# Reading a Helical Binder Against NadR/Ttd14, One Replacement at a Time

A phenylalanine on one of the target's helices sits at the heart of this site, and several greasy side chains of the binder gather around it. The target is a NadR/Ttd14 AAA domain-containing protein; the binder is a 63-residue minibinder. Every structure and every binding outcome here comes from computation, not from an experiment, and any of them may be mistaken.

Target sequence: MKIGFCGTMSVGKTTLVNALAELPEFKDYKFRTERSKYLMELGIPLNTDSTVKGQAVFLAERASELMNDNIITDRTIIDVMAFAKCSKSMYYFEADDFCQFASYMLEEYDYIFYVSPEGVDIENNGVRETDAEYRKEIDDTIQLLLSKYRHRIKNLIEIKGSTEERIKSVKLSVLS

Starting binder sequence: DVEEYFARKFGSRFLADLFEEYEAIENADDDEEYASEEAREFARQFRDFMEKILPRAKREDEQ

Predicted complex (target, then binder):
Amino acid sequence: MKIGFCGTMSVGKTTLVNALAELPEFKDYKFRTERSKYLMELGIPLNTDSTVKGQAVFLAERASELMNDNIITDRTIIDVMAFAKCSKSMYYFEADDFCQFASYMLEEYDYIFYVSPEGVDIENNGVRETDAEYRKEIDDTIQLLLSKYRHRIKNLIEIKGSTEERIKSVKLSVLS
Amino acid sequence: DVEEYFARKFGSRFLADLFEEYEAIENADDDEEYASEEAREFARQFRDFMEKILPRAKREDEQ
């Protein structure tokens, strides 16, 4: 199966995916987390601003992941679409065209788990409300995209609570 | 040509530039910025994936 986890920053998504990777039930799965080093190895600049190169790389990473079977990913096409729509460097219809193009990839997922920020405080490391506003903007955009493109998603499951509760929900959905 | 189909379908300058970027990576000479077999394979995988999703987009145009 192909399983993707989407969610805004600082919601415990990576903690959850790393915990799943330790479980014997998922020993036959490939795990993919964000790979900044992989991008650098390809000679593609890590982006500072949303650029054609940056968006091309993020989209192609998702496509490369989806060419694999039995894979679990710590970001999805929905995450890429949300970052594009929240980018200040893209015109509105360019972001919409990008999202519509990318949405054809959504049928590859057997499951998309939406990791809700509900009940999870976004830690403020002395950084301002603008970081919290951006995190909220990304989450709002993820929810809108999931709603807009629901028809292309085979199984969409919202998961909340502790890492343990989230693991239980994933197991019940995927292993039953 | 799958890139041409999607570039025409959406008309977006951003998508046209994005597809040009993949073509440049796929065809890079050994002395260019992206000249590694890993990078060329990456671009080929993306082209293969676009070909995989092409029928999905065509079915929607027919509906």

That phenylalanine is the target's Phe101. In the starting design it meets binder residues Phe6, Phe10, Leu15, Phe19, Phe46 and Met50. The target's Tyr104 lies close by, and the acidic Glu107 and Glu108 face the binder's Lys52 and Arg56. The starting design is the first baseline.

## 1. Phe14 to Leu

What happens when binder Phe14, on helix 2, becomes leucine?

Prediction: this replacement is predicted to diminish binding, so the baseline stays. Phe14 touches the target's Val52, Gln55, Met90, Glu94 and Phe98; Leu14 keeps only Val52 and Phe98. The smaller side chain probably costs something by giving up Met90 and Glu94.

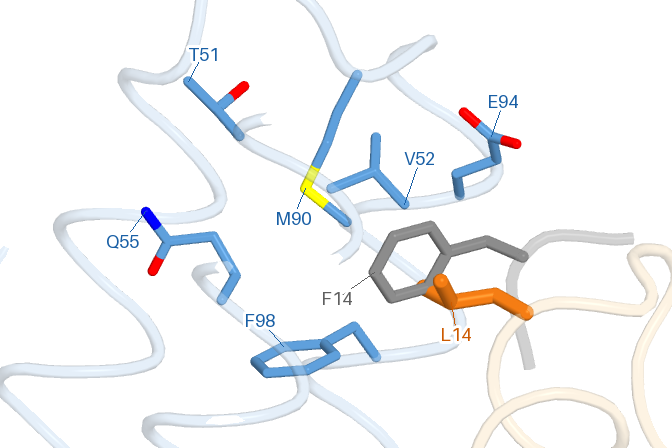
Binder Phe14 to Leu, old side chain gray and new one orange, with target residues Val52, Met90, Glu94 and Phe98 among those in blue. The close-ups each come from a single predicted structure, whose polar contacts are dashed; the text goes by what most predictions agree on, which may be fewer bonds.

## 2. Phe10 to Leu with Lys52 to Val

What if loop residue Phe10 becomes leucine while Lys52, on helix 3, becomes valine?

Prediction: the pair scores below the baseline, which is kept. Leu10 still meets the target's Gln100 and Phe101 but loses Asp97 and Tyr104. Lys52 has a salt bridge with the target's Glu108, and Val52 has no steady contact. Losing that charge pairing is a likely cost, though the two replacements are not separated.

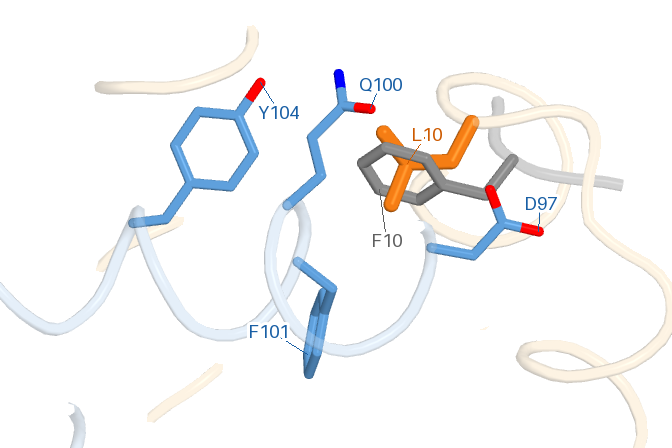
Binder Phe10 to Leu beside target residues Asp97, Gln100, Phe101 and Tyr104.

## 3. Tyr34 to Leu

Can leucine stand in for Tyr34, in the loop before helix 3?

Prediction: computed binding goes down, and the baseline is unchanged. Tyr34 rests against the target's Gly43, while Leu34 makes only marginal contact there. The smaller, non-aromatic side chain may simply cover less. Elsewhere, binder Phe46 loses the target's Ala63, while Glu21 gains Val52 and Gln45 gains Ser64.

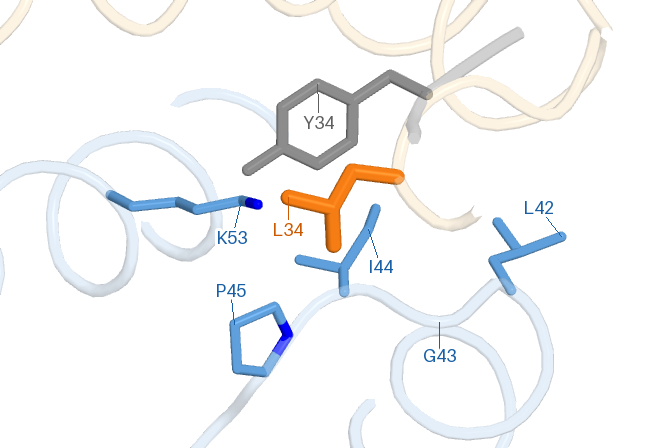
Binder Tyr34 to Leu near target residues Leu42, Gly43, Ile44, Pro45 and Lys53.

## 4. Phe6 to His, Leu18 to Gln, Glu33 to Arg and Ala57 to Asn

What do four replacements, spread over all three helices and a loop, do together?

Prediction: this variant is predicted to bind much worse, and the baseline holds. In the baseline, Phe6 meets the target's Phe101 and Tyr104, Leu18 meets Ala56 and Phe98, and Ala57 meets Tyr104; Glu33 has no steady contact. The model finds no reliable placement for the variant, so its new contacts cannot be read. Putting polar side chains on a greasy surface is a plausible cause, but no single replacement can be blamed.

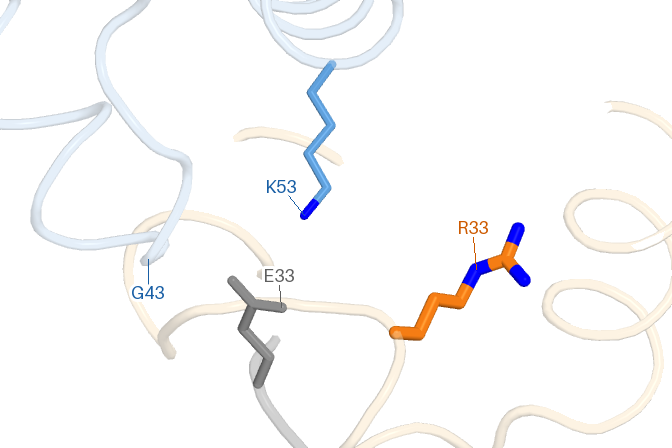
Binder Glu33 to Arg near target residues Gly43 and Lys53, with the variant laid onto the earlier design's pose.

## 5. Lys9 to Asn, Phe14 to Leu, Phe42 to Ile and Glu60 to Lys

How does the interface respond when Lys9 on helix 1, Phe14 on helix 2, and Phe42 and Glu60 on helix 3 all change?

Prediction: computed binding goes down by a large margin, leaving the baseline in place. Before the change, Lys9 touches the target's Tyr104, Phe42 touches Leu42, Ala60 and Glu61, and Glu60 pairs with Arg152. Again the variant has no dependable pose. Lys60 would bring a positive charge towards Arg152, which probably hurts, but the four effects stay tangled.

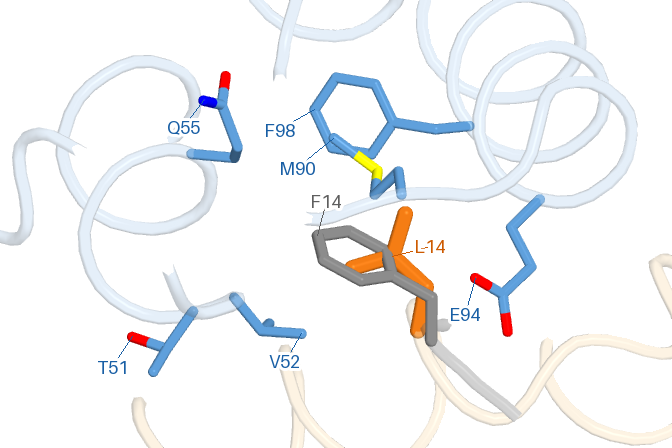
Binder Phe14 to Leu near target residues Val52, Gln55, Met90, Glu94 and Phe98.

## 6. Phe19 to Met with Met50 to Ile

What if Phe19, on helix 2, becomes methionine and Met50, on helix 3, becomes isoleucine?

Prediction: the variant scores below the baseline, which remains. Phe19 touches the target's Phe101, and Met19 has no steady contact. Ile50 keeps the Phe101 contact that Met50 had. Losing an aromatic partner for Phe101 may matter, yet binder Tyr22 also loses its hydrogen bond to the backbone of Ala56, and the pair is never split.

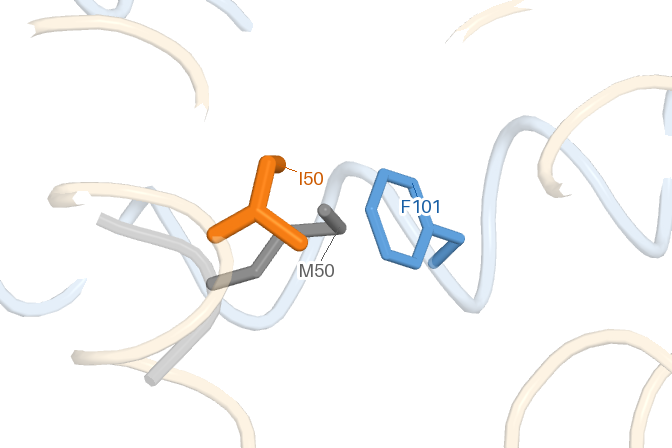
Binder Met50 to Ile against the target's Phe101.

## 7. Phe10 to Tyr, Leu15 to Ile, Phe42 to Tyr and Gln45 to Ala

Do these four replacements, in a loop and on helices 2 and 3, suit the site?

Prediction: together they are predicted to boost binding, and the variant becomes the new baseline. Tyr10 and Ile15 both keep the target's Asp97 and Phe101. Tyr42 keeps Ala60 and Glu61, gives up Leu42, and reaches Tyr38 and Ser64. Ala45 still touches Ser64 but loses Gln45's hydrogen bond to it, while binder Ser12 gains hydrogen bonds to Asp97. Tyrosine's mix of ring and hydroxyl may suit the partly polar surface around position 42, though credit belongs to the group.

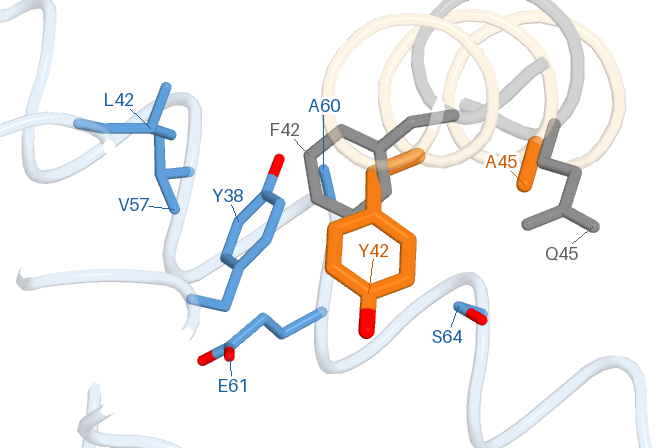
Binder Phe42 to Tyr and Gln45 to Ala near target residues Tyr38, Leu42, Ala60, Glu61 and Ser64.

## 8. Ala57 to Leu

Is there room for leucine at Ala57, late in helix 3?

Prediction: computed binding falls steeply, so the baseline stays. Ala57 and Leu57 both touch the target's Tyr104, so the local contact survives. Farther off, binder Ser12 loses Glu94 and its backbone hydrogen bond to Asp97, and Phe14 loses Gln55. The bulkier side chain perhaps disturbs a close fit.

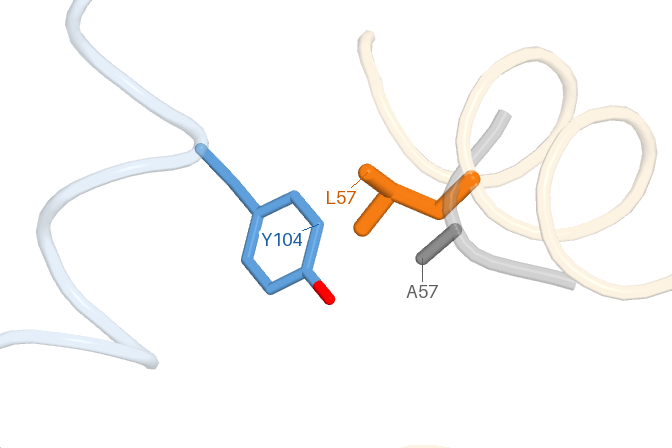
Binder Ala57 to Leu beside the target's Tyr104.

## 9. Ile53 to Tyr

What does a larger, aromatic side chain do at Ile53, on helix 3?

Prediction: this variant is predicted to bind far worse, and the baseline is retained. Tyr53 keeps the target's Tyr104 and adds both contact and a hydrogen bond to Glu108. Against that, binder Phe6 and Lys9 lose Tyr104, and Leu18 loses Gln55. Tyrosine's size may force these shifts, but the contacts alone do not account for so large a drop.

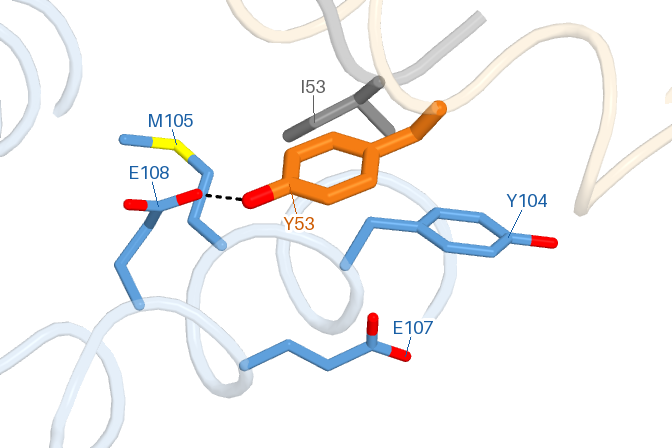
Binder Ile53 to Tyr near target residues Tyr104, Met105, Glu107 and Glu108.

## 10. Ala39 to Leu

What changes when Ala39, near the start of helix 3, becomes leucine?

Prediction: the replacement scores above the baseline and is carried forward. Ala39 touches the target's Leu42; Leu39 meets Ile44 and Val57 instead. A larger greasy side chain among greasy neighbors is a reasonable explanation. Binder Tyr42 also gains a hydrogen bond to Arg32, while Glu33 loses its salt bridge with Lys53.

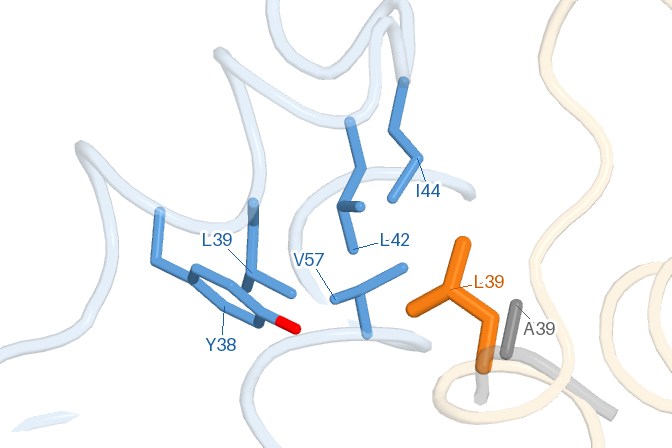
Binder Ala39 to Leu near target residues Tyr38, Leu42, Ile44 and Val57.

## 11. Ala57 to Leu, with Leu39 in place

Does the new baseline change how leucine behaves at position 57 of the binder?

Prediction: computed binding again drops sharply, and the baseline does not move. Leu57 touches the target's Tyr104 just as Ala57 does. Binder Tyr10 trades Asp97 for Gln100 and Tyr104, Ser12 loses its backbone hydrogen bond to Asp97, and Phe14 loses Gln55. Extra bulk remains the simplest inference.

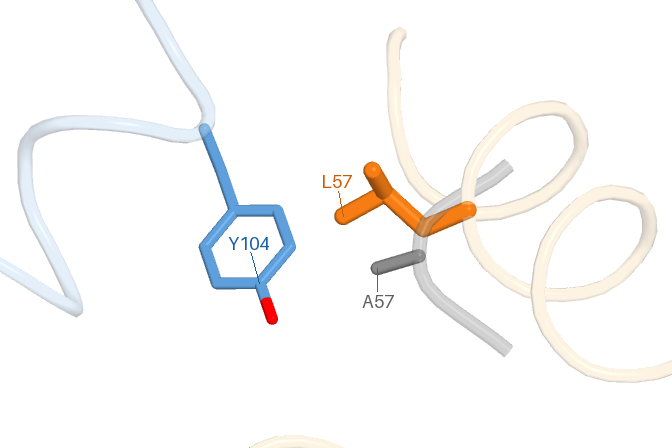
Binder Ala57 to Leu, made in the Leu39 background, beside the target's Tyr104.

## 12. Phe14 to Val with Phe49 to Leu

What if two phenylalanines, one on helix 2 and one on helix 3, give way to smaller greasy side chains?

Prediction: the pair is predicted to bind better and becomes the baseline. Val14 keeps the target's Met90 and Glu94 but loses Val52, Gln55 and Phe98. Leu49 keeps all of Phe49's partners: Ala63, Leu66, Met67, Met105 and Glu108. Binder Met50 and Ile53 now also reach Met105, and Tyr34 reaches Ile44. Leucine perhaps suits the largely greasy patch at position 49, but the pair shares the credit.

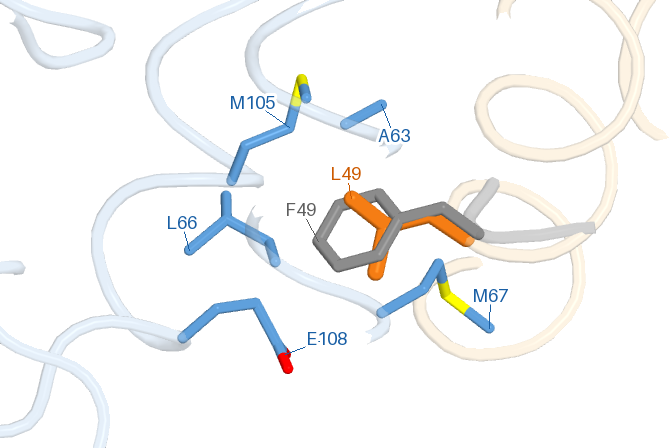
Binder Phe49 to Leu among target residues Ala63, Leu66, Met67, Met105 and Glu108.

## 13. Tyr10 to Phe with Glu21 to Ser

Does it matter if Tyr10 loses its hydroxyl while Glu21, on helix 2, becomes serine?

Prediction: computed binding stays about level, so the baseline is kept. Phe10 holds the target's Asp97 and Phe101 and adds Gln100. Ser21 still touches Lys53 but loses Ala56. The aromatic ring, present in both versions of position 10, probably does most of the work there.

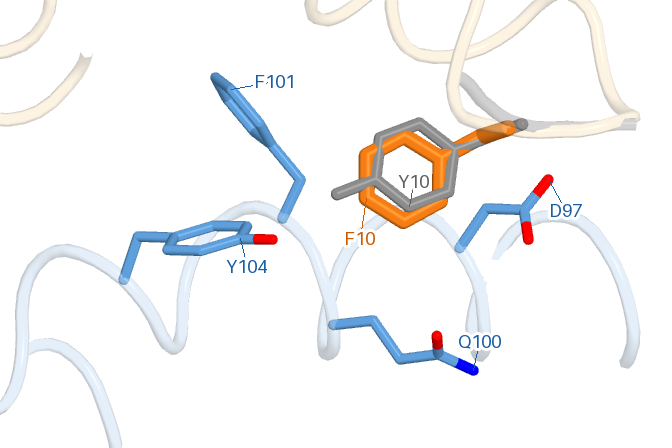
Binder Tyr10 to Phe near target residues Asp97, Gln100, Phe101 and Tyr104.

## 14. Ala57 to Leu, with Val14 and Leu49 in place

How does leucine at position 57 fare beside the smaller residues at 14 and 49?

Prediction: the variant scores below the baseline, which stands. The drop is plain rather than large. Contact with the target's Tyr104 is present before and after, and no other contact changes, so the contacts do not explain the result. Added bulk is still a possible cause.

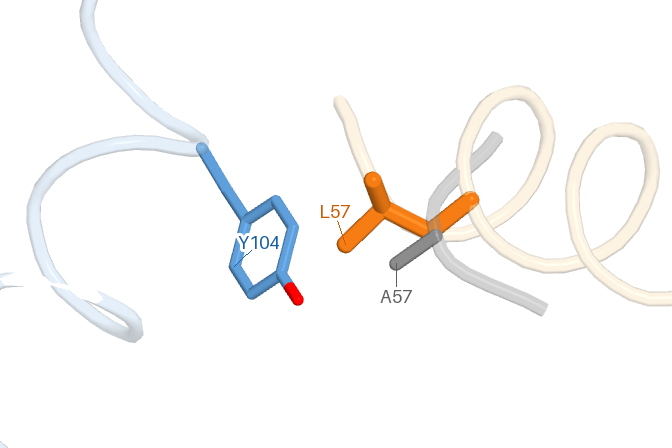
Binder Ala57 to Leu, made in the Val14 and Leu49 background, beside the target's Tyr104.

## 15. Glu60 to Asp

Can a shorter acid replace Glu60, near the end of helix 3?

Prediction: binding is computed to be essentially unchanged, and the baseline remains. Asp60 keeps the salt bridge with the target's Arg152 and, like Glu60, lies near the like-charged Glu107. Preserving the negative charge likely explains the tolerance.

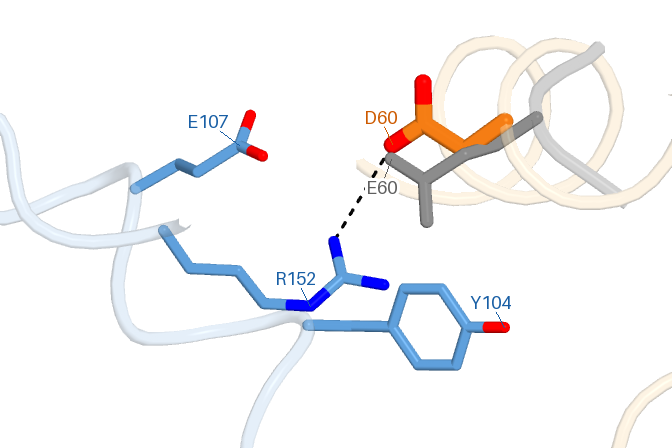
Binder Glu60 to Asp near target residues Tyr104, Glu107 and Arg152.

## 16. Tyr10 to Phe with Asp30 to Pro

What if phenylalanine at position 10 is joined by proline at Asp30, in the loop between helices 2 and 3?

Prediction: the variant scores level with the baseline, which is not replaced. Phe10 again adds the target's Gln100 to Asp97 and Phe101. Neither Asp30 nor Pro30 has a steady target contact, consistent with little direct effect.

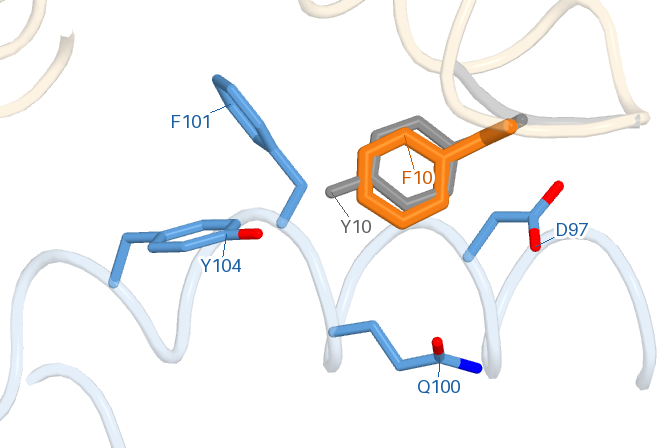
Binder Tyr10 to Phe, from the variant with Pro30, near target residues Asp97, Gln100, Phe101 and Tyr104.

## 17. Ala45 to Asn

Does a polar side chain at Ala45, on helix 3, gain anything?

Prediction: no clear change in computed binding, so alanine stays in the baseline. Asn45 keeps contact with the target's Ser64, adds a hydrogen bond to it, and touches Met67. The extra polar contact may be offset by other costs that the contacts do not show.

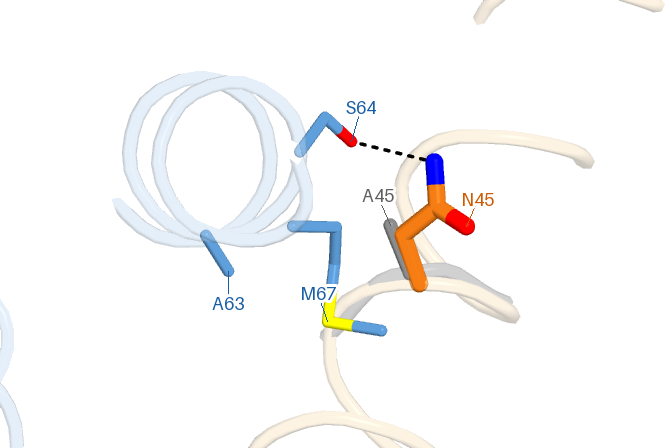
Binder Ala45 to Asn near target residues Ala63, Ser64 and Met67.

## 18. Tyr10 to Phe

And what does phenylalanine do at position 10 by itself?

Prediction: it is predicted to bind about as well as the baseline, which is kept. Phe10 retains the target's Asp97 and Phe101 and gains Gln100. With nothing else altered, this suggests that the hydroxyl adds little and the shared ring matters more.

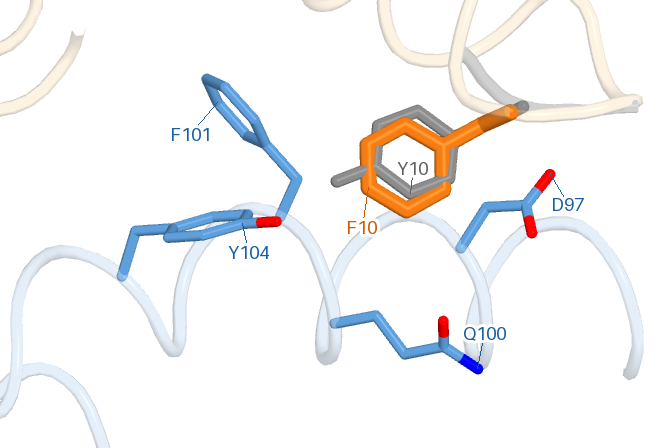
Binder Tyr10 to Phe as a single replacement, near target residues Asp97, Gln100, Phe101 and Tyr104.

## What does this target want from a binder?

The best design overall is the baseline set by Phe14 to Val with Phe49 to Leu. It also carries Tyr10, Ile15, Leu39, Tyr42 and Ala45, and is predicted to bind far better than the starting design.

Final binder sequence: DVEEYFARKYGSRVIADLFEEYEAIENADDDEEYASEELREYARAFRDLMEKILPRAKREDEQ

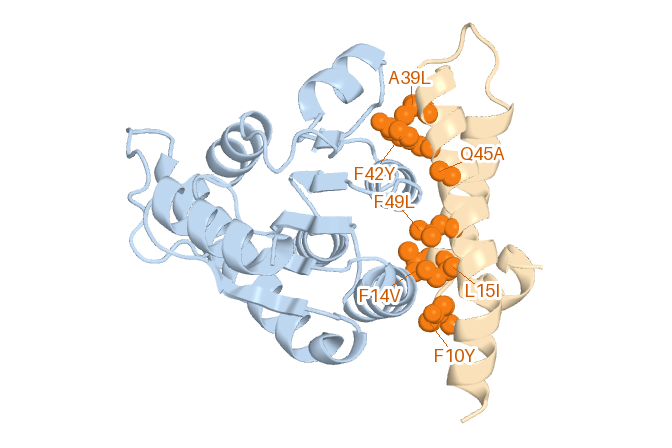
The whole final complex, target pale blue and binder pale orange, with side chains that differ from the start as orange spheres.

The predictions favor a greasy core around the target's Phe101 and Tyr104, supplied by binder Phe6, Leu18, Phe19, Phe46, Met50 and Ile53. Position 10 favors an aromatic ring, with tyrosine and phenylalanine about equal. Position 53 favors isoleucine over tyrosine, and position 57 favors small alanine: leucine there is predicted to be worse in three backgrounds.

Toward the target's Ile44 and Val57, leucine at position 39 is favored on its own evidence, as is tyrosine over leucine at position 34. Val14, Leu49 and Tyr42 also look favorable, but each arrived with other replacements. Position 45 tolerates alanine or asparagine.

Charge should match the target: a positive Lys52 and Arg56 toward Glu107 and Glu108, and an acid at position 60, of either length, toward Arg152. The predictions advise against extra bulk at positions 53 and 57. They also caution, less firmly because the changes came in groups, against polar side chains at positions 6 and 18 and a reversed charge at position 60.